# Side-chain choices for a nanobody against a YARHG domain

The target is a YARHG domain-containing protein from Pseudomonadota.

Target sequence: MKTTTNLLAGLLAAATLAVTTEASFAQGMCQQLWVERNSIYKANGYCFKTRRAIAYFGNAGCVYEYEGAVPLSRRERARIGQIRAMERDYGCR

Starting nanobody, numbered sequentially rather than by an antibody scheme: QLQLVESGGGLVQAGGSMRLSCAASRNVDLMMSGWHRQAPGKQRELVAKIFDGSTSYADSVKGRFTISRDNTKNTVYLQMNSLKVEDTAVYYCAAFSLSSFSLYWGQGTQVTVSS

Predicted structure:
Amino acid sequence: MKTTTNLLAGLLAAATLAVTTEASFAQGMCQQLWVERNSIYKANGYCFKTRRAIAYFGNAGCVYEYEGAVPLSRRERARIGQIRAMERDYGCR
Amino acid sequence: QLQLVESGGGLVQAGGSMRLSCAASRNVDLMMSGWHRQAPGKQRELVAKIFDGSTSYADSVKGRFTISRDNTKNTVYLQMNSLKVEDTAVYYCAAFSLSSFSLYWGQGTQVTVSS
């Protein structure tokens, strides 16, 4: 996932591209975790409240207004817990 | 577009059995399917769900209700045995596409359990 720039303006951007590549990898992992966690909520009818989740998933078909009311199985709860732990470990926002 | 059509509801005496069907308009891979119900004046609640052979049930229906899927017919079933008056509700079929993150609902079918 690390890349080296090959553009004329890229001489000054090489260090920034390397830093951007590291940030892009971490951002990609955090995005993947965020998508998985929230897809479990969407599948179970949660009505999202944040602008980001509404833009990504939409609220069409949602039924449950509060996170605590969402009917999650034991396996789903465990997976969400694992994802939240990984989000903390990667420093996801 | 995915359309879901429930059938099989109606009037049944307590202690009886009934099977609901939910026919999907197309086959979609990796669908999570389920049944929810809403009694008058209550919030919609989960009854059963099925994904990749794994099932989950509300405590109030465990041992009495069975969810199953026939992928050749694109149909999800809810077998309801030992029915109780408190099972009276509109039953809704739900399906979730993992490829589009879209959640679909059927129109609902009324189940009325008389004592």
């Amino acid at each position: 996932m690390k890349t080296t720039t090959n553009l004329l303006a890229g001489l000054l951007a090489a260090a920034t591209l390397a830093v951007t590549t590291e940030a892009s990898f971490a951002q990609g992992m955090c995005q993947q975790l965020w998508v998985e966690r929230n897809s479990i909520y969407k599948a179970n009818g949660y009505c999202f409240k944040t602008r980001r989740a509404i833009a990504y998933f939409g609220n069409a078909g949602c039924v449950y207004e509060y996170e605590g009311a969402v009917p999650l199985s034991r396996r789903e709860r465990a997976r969400i817990g694992q994802i939240r732990a990984m989000e903390r470990d990667y420093g996801c926002r | 577009q995915l359309q879901l059509v429930e059938s099989g509801g109606g009037l049944v005496q307590a202690g009886g059995s009934m099977r609901l069907s939910c026919a999907a308009s197309r086959n979609v891979d990796l669908m999570m399917s389920g049944w929810h119900r809403q009694a008058p004046g209550k919030q919609r609640e989960l009854v059963a769900k099925i994904f990749d052979g794994s099932t989950s049930y509300a405590d109030s229906v465990k041992g009495r209700f069975t969810i199953s899927r026939d992928n050749t017919k694109n149909t999800v079933y809810l077998q309801m045995n030992s029915l109780k008056v408190e099972d009276t509700a509109v039953y809704y079929c739900a399906a979730f596409s993992l490829s589009s993150f879209s959640l679909y609902w059927g129109q609902g079918t009324q189940v009325t359990v008389s004592s």

Every structure and every verdict on binding here comes from computation, not from measurement.

## Design 1

The binder's Lys49, in CDR2, hydrogen-bonds to target Asn44 and the Pro71 backbone and forms a salt bridge with Glu76. In CDR3, Phe96 rests against target Lys42 and Ala43, which binder Leu103 grazes. What follows from p.Lys49Ala + p.Phe96Arg + p.Leu103Glu?

A large predicted loss, with no reliable placement on the target. Stripping the lysine's bonds and putting charges at two hydrophobic positions could both contribute.

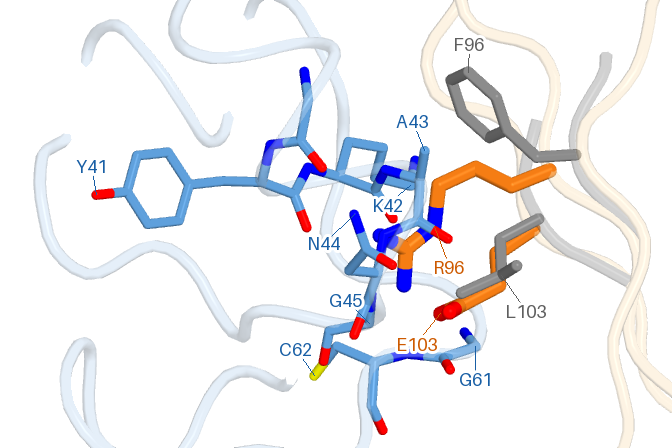
Changes p.Phe96Arg + p.Leu103Glu overlaid on the baseline pose near target Lys42, Ala43 and Gly61, with old side chains gray, new ones orange and target residues blue. Only one of the repeated predictions is pictured each time, with dashes for its possible hydrogen bonds; the text follows the consensus of the predictions, so the two can differ.

## Design 2

Can p.Phe96Ile alone, which keeps the position hydrophobic, replace the ring lying against target Lys42 and Ala43?

By the model, this design is far less likely to bind, and its pose is uncertain. A short, branched side chain probably cannot cover this helix as a flat ring does.

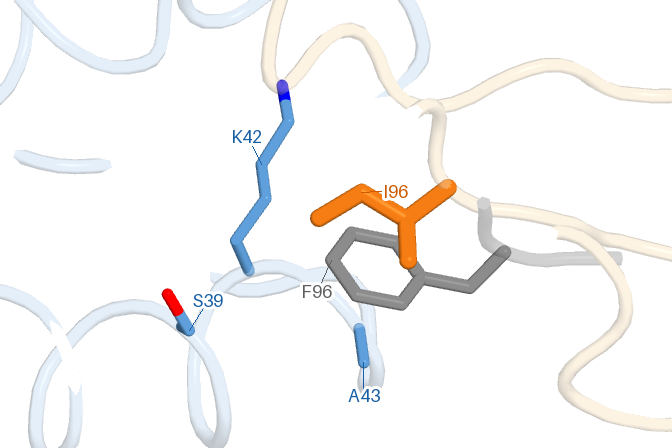
Change p.Phe96Ile beside target Ser39, Lys42 and Ala43.

## Design 3

The binder's Met32, in CDR1, sits against target Ala43; its Ser56, in CDR2, brushes target Ser73; and its Leu103 skims the target around Gly45 and Gly61. How does p.Met32Phe + p.Ser56Arg + p.Leu103Tyr fare?

It underperforms badly in silico, yielding no dependable complex. All three side chains grow, so crowding is plausible, though none can be singled out.

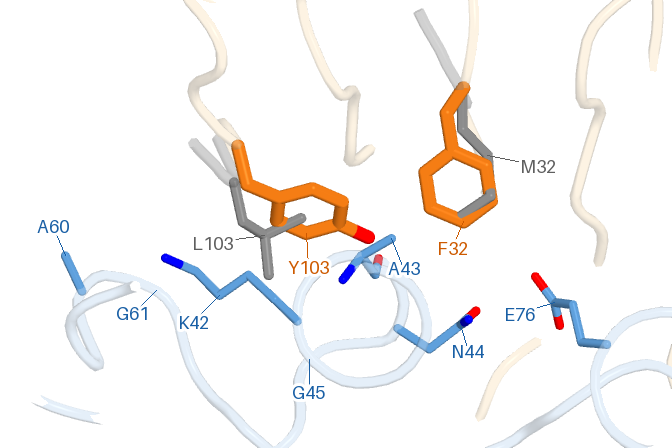
Changes p.Met32Phe + p.Leu103Tyr overlaid on the baseline pose near target Ala43, Gly61 and Glu76.

## Design 4

Binder Asp29 and Ser33, in CDR1, make no lasting contact, while Phe101, in CDR3, lies against target Val35, Ser39, Tyr56 and Phe57 and hydrogen-bonds through its backbone to Lys42. What does p.Asp29Asn + p.Ser33Gln + p.Phe101Leu do?

The predicted loss is large. With three changes and no trustworthy pose, the cause stays open.

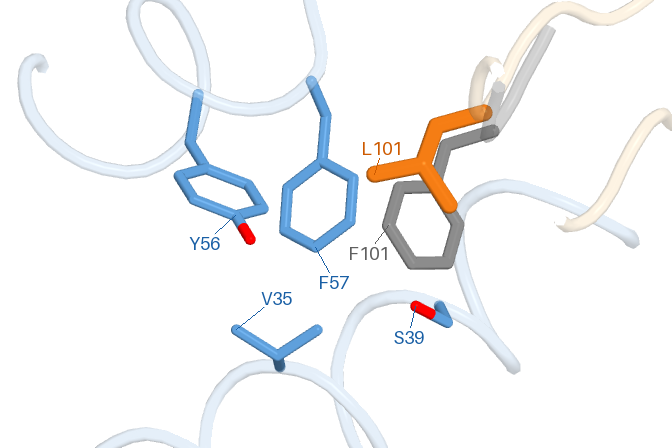
Change p.Phe101Leu among target Val35, Ser39, Tyr56 and Phe57.

## Design 5

Methionine and leucine are hydrophobic and similar in size. Does p.Met32Leu matter to the contact with target Ala43?

It does: binding becomes much less likely, by the model, and no clear pose emerges. Leucine's branched end may fit poorly where a slender, flexible methionine can settle.

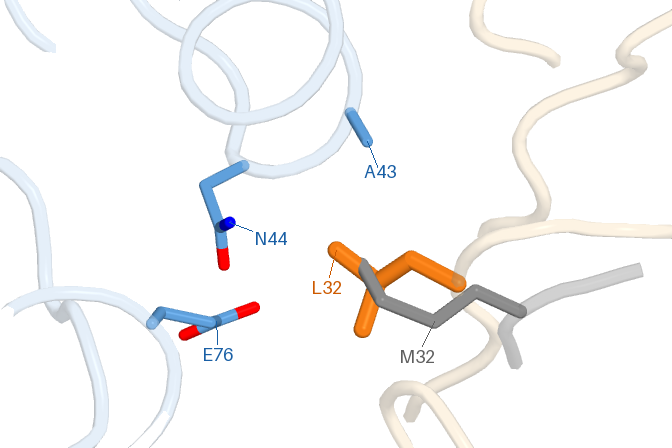
Change p.Met32Leu near target Ala43, Asn44 and Glu76.

## Design 6

Binder Ser56 only just reaches target Ser73. What happens when p.Ser56Ile puts a hydrophobic group there?

The design falls far below the baseline in silico and has no settled position. Perhaps this polar loop leaves little room for bulk, however faint the original contact.

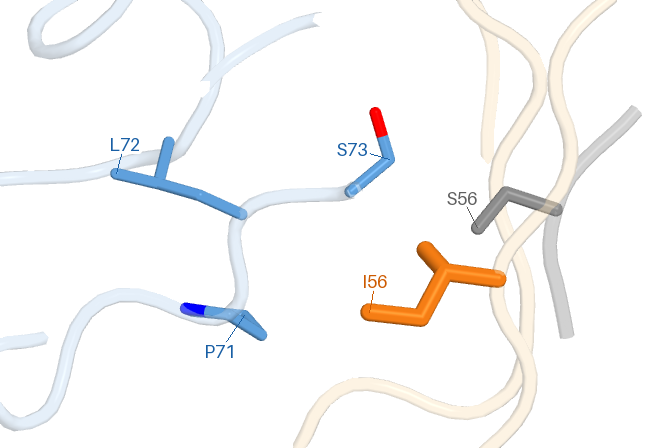
Change p.Ser56Ile beside target Pro71, Leu72 and Ser73.

## Design 7

Binder Met32 meets target Ala43, binder Ser54 in CDR2 hydrogen-bonds to target Arg75, and binder Phe101 covers the patch around target Tyr56 and Phe57. What comes of p.Met32Thr + p.Ser54His + p.Phe101Leu?

A predicted gain, and all three changes enter the baseline. Thr32 only grazes Ala43, His54 lies against Arg75, and Leu101 keeps Tyr56 and Phe57 while giving up the other contacts. Binder Phe51 also settles against target Glu76. Better CDR2 packing may explain the gain, but this comparison cannot divide the credit.

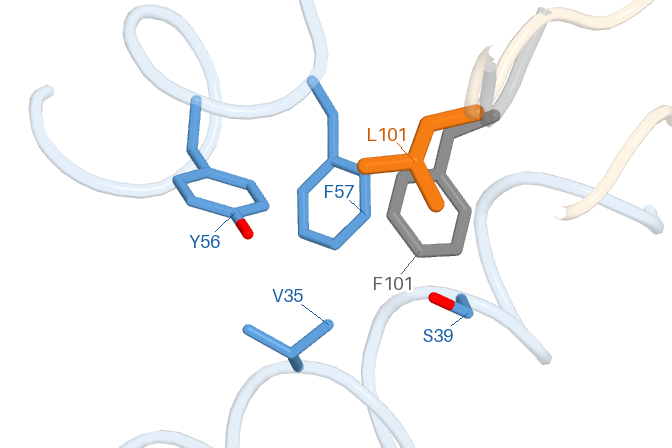
Change p.Phe101Leu with target Val35, Ser39, Tyr56 and Phe57.

## Design 8

Binder His54 now leans on target Arg75. What if p.His54Ser restores the serine?

The design underperforms the baseline in silico, so histidine does contribute. Yet Ser54 both hydrogen-bonds to Arg75 and packs against it, and binder Asp52 gains a salt bridge to the same arginine. The contacts do not explain this loss.

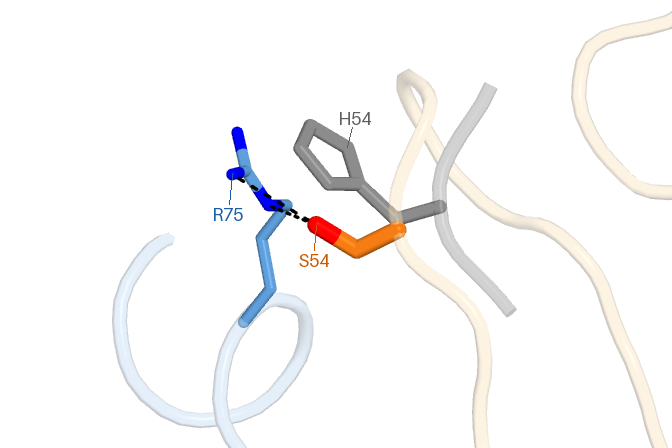
Change p.His54Ser next to target Arg75.

## Design 9

Binder Leu98, in CDR3, makes only glancing contact with target Ser39. Does trimming it with p.Leu98Ala make a difference?

Yes, a predicted loss. Ala98 has no stable contact, and binder Phe51 leaves target Glu76. The leucine may help position the binding loops, beyond anything it touches directly.

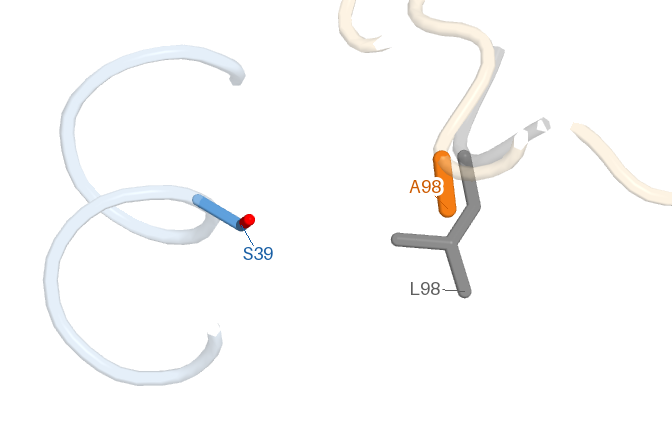
Change p.Leu98Ala near target Ser39.

## Design 10

Target Arg75, the partner of binder His54, is positively charged. How does a negative charge, p.His54Glu, compare?

It is less likely to bind, by the model, even though Glu54 forms a salt bridge with Arg75 and a hydrogen bond to target Ser73. Those bonds may not repay the cost of pulling water off a carboxylate and losing the ring's packing.

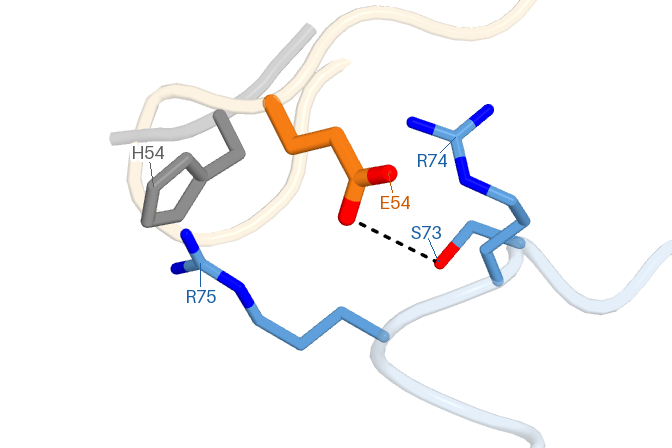
Change p.His54Glu beside target Ser73, Arg74 and Arg75.

## Design 11

Binder Lys49 bonds to target Asn44, Pro71 and Glu76; binder Phe51 also meets Glu76; and binder Phe96 covers target Lys42 and Ala43. Where does p.Lys49Pro + p.Phe51His + p.Phe96Ile lead?

To a large predicted loss, without a credible pose. Isoleucine at 96 is already costly alone in design 2, and proline, which cannot make lysine's bonds, may also distort the backbone.

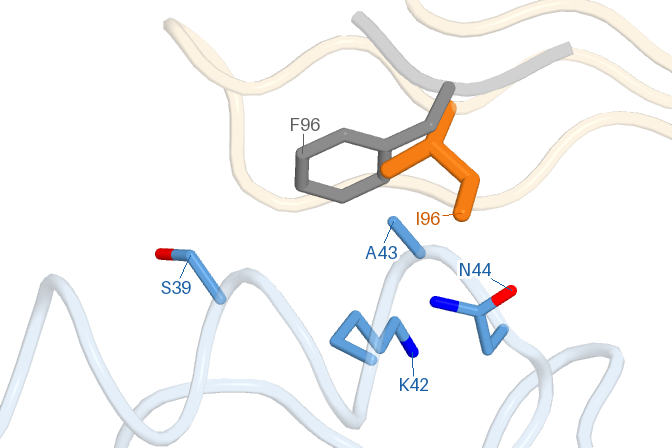
Change p.Phe96Ile overlaid on the baseline pose near target Ser39, Lys42 and Ala43.

## Design 12

Return to binder Leu98 and its light touch on target Ser39. What does a polar ring, p.Leu98His, bring?

It underperforms in silico. As with alanine, position 98 makes no lasting contact and binder Phe51 loses target Glu76. The repeated pattern suggests that leucine's hydrophobic shape supports the interface indirectly.

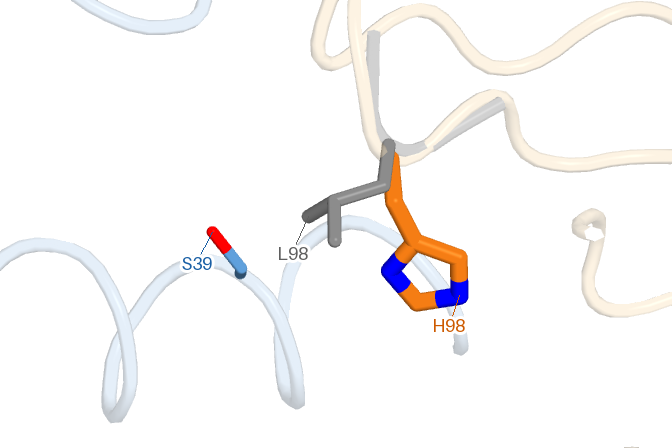
Change p.Leu98His near target Ser39.

## Design 13

Binder His54 meets target Arg75, binder Leu101 meets target Tyr56 and Phe57, and binder Leu103 skims target Lys42, Ala43, Gly45 and Gly61. What about p.His54Arg + p.Leu101Phe + p.Leu103Gly?

The model finds binding far less likely and cannot place the nanobody reliably. Arginine may repel Arg75 and glycine may loosen CDR3, but neither effect is separated from the returning phenylalanine.

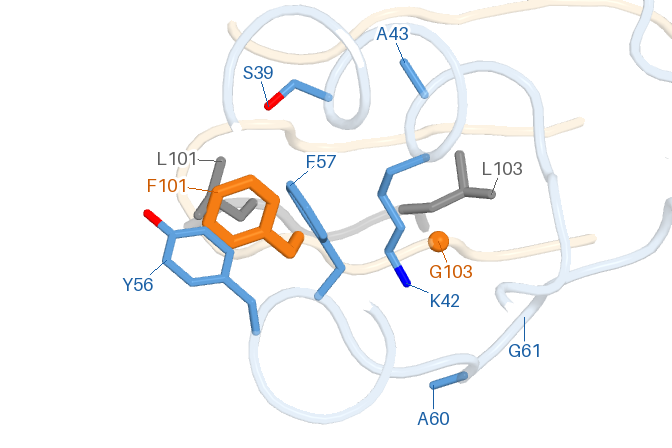
Changes p.Leu101Phe + p.Leu103Gly near target Lys42, Tyr56, Phe57 and Gly61.

## Design 14

Binder Thr32 scarcely reaches target Ala43. What happens when p.Thr32Met brings back the starting residue?

A large predicted gain makes this the new baseline. Met32 packs against Ala43, and binder Phe51 now does too. The long, unbranched side chain probably closes a hydrophobic cluster around the alanine's methyl group. Design 7 thus appears to gain despite its threonine.

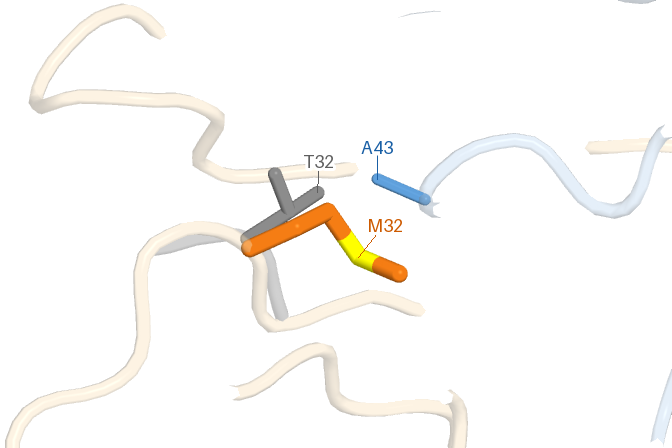
Change p.Thr32Met beside target Ala43.

## Design 15

In this baseline, binder Lys49 retains target Asn44, Pro71 and Glu76; binder Phe96 spans target Ser39, Lys42 and Ala43; and binder Leu101 meets target Tyr56 and Phe57. How does p.Lys49Asn + p.Phe96Arg + p.Leu101His perform?

It underperforms severely in silico, leaving no convincing complex. Asparagine lacks lysine's reach and charge, and the other changes make hydrophobic contacts polar, so several anchors probably suffer together.

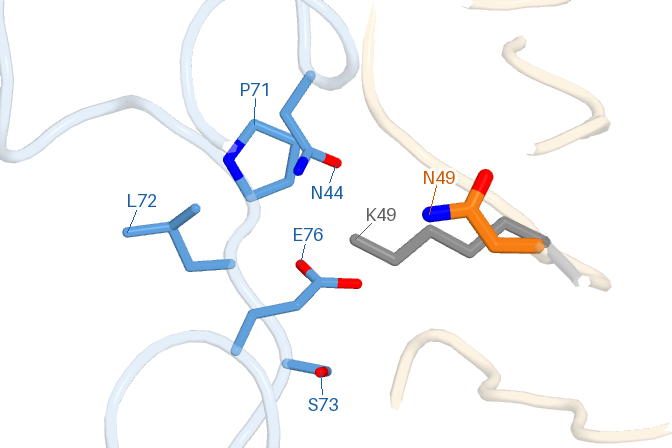
Change p.Lys49Asn overlaid on the baseline pose near target Asn44, Pro71 and Glu76.

## Design 16

Take those same contacts of binder Lys49 and Phe96, plus the faint one from binder Ser56 to target Ser73. What is the effect of p.Lys49Pro + p.Ser56Arg + p.Phe96Met?

Binding is far less likely, by the model, and the pose is unresolved. Losing the lysine's bonds might be enough, so this says little about methionine at 96 by itself.

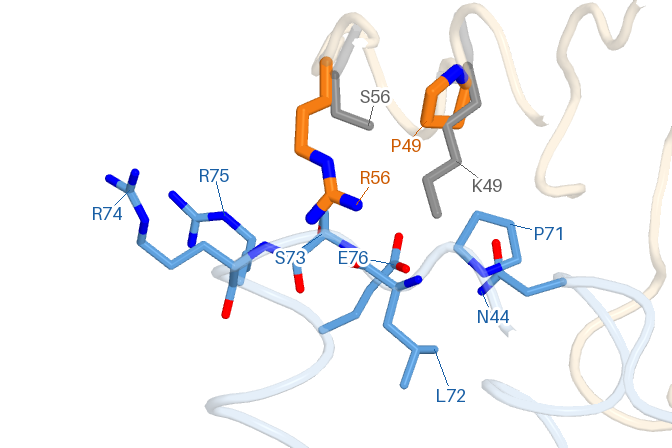
Changes p.Lys49Pro + p.Ser56Arg overlaid on the baseline pose near target Asn44, Ser73 and Glu76.

## Design 17

Binder His54 now both packs against target Arg75 and hydrogen-bonds to it. Can a purely hydrophobic side chain, p.His54Ile, do the job?

The result is a large predicted loss. Ile54 still rests on Arg75, but the hydrogen bond is gone, and binder Phe51 loses target Ile40, Ala43 and Glu76. Position 54 seems to influence how its CDR2 neighbor is seated.

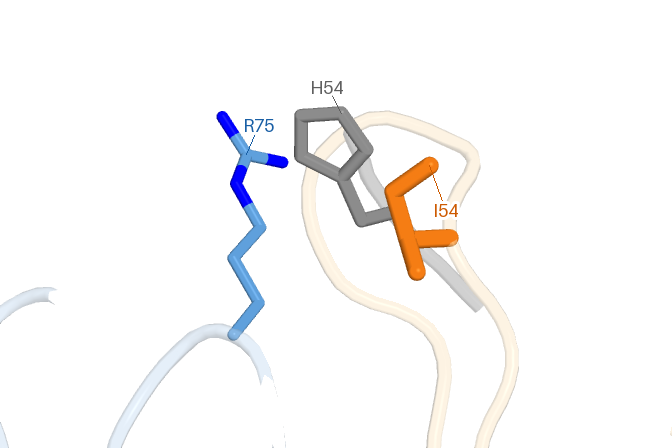
Change p.His54Ile next to target Arg75.

## Design 18

Binder Ser56 and Leu98 brush target Ser73 and Ser39, respectively, while binder Phe96 covers target Ser39, Lys42 and Ala43. What does p.Ser56Gln + p.Phe96Val + p.Leu98Ile yield?

It greatly underperforms in silico, with no dependable pose. Valine at 96 is a likely contributor, given its resemblance to isoleucine in design 2, though the other changes may add to the loss.

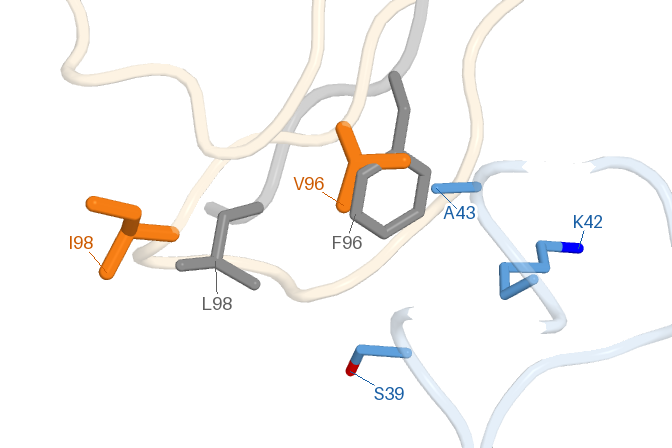
Changes p.Phe96Val + p.Leu98Ile near target Ser39, Lys42 and Ala43.

## What the target wants from a binder

The best overall is design 14, which differs from the start by p.Ser54His + p.Phe101Leu. By the model, it is far more likely to bind than the start, and its interface is confidently predicted.

Its sequence: QLQLVESGGGLVQAGGSMRLSCAASRNVDLMMSGWHRQAPGKQRELVAKIFDGHTSYADSVKGRFTISRDNTKNTVYLQMNSLKVEDTAVYYCAAFSLSSLSLYWGQGTQVTVSS

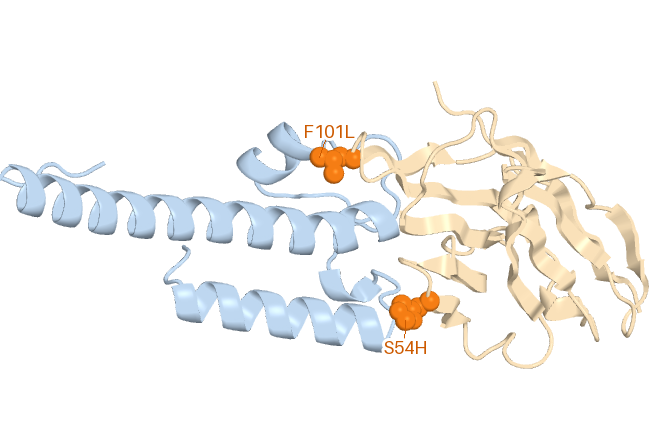
The whole complex, with the target pale blue, the binder pale orange and the side chains from p.Ser54His + p.Phe101Leu as orange spheres.

The predictions favor hydrophobic cover for the target helix around Ala43: a flexible methionine at binder position 32 and aromatic rings at 96 and 51, although 51 is never varied alone. They favor histidine at 54, offering target Arg75 both a ring and a hydrogen bond, and accept leucine at 101 against target Tyr56 and Phe57.

Binder Lys49 supplies a long, positive side chain for target Asn44, Pro71 and Glu76; every design replacing it shows a large predicted loss, but each also replaces Phe96. The binder's framework adds contacts that go untested: Arg44 with target Val63, Leu46 with target Pro71, and Trp105 with target Gly61 and Val63.

On the binder, the predictions argue against leucine or threonine at 32, a small branched residue at 96, and serine, glutamate or isoleucine at 54. They also favor keeping a small serine at 56 and leucine at 98, where even a marginal contact does not make a position free to change.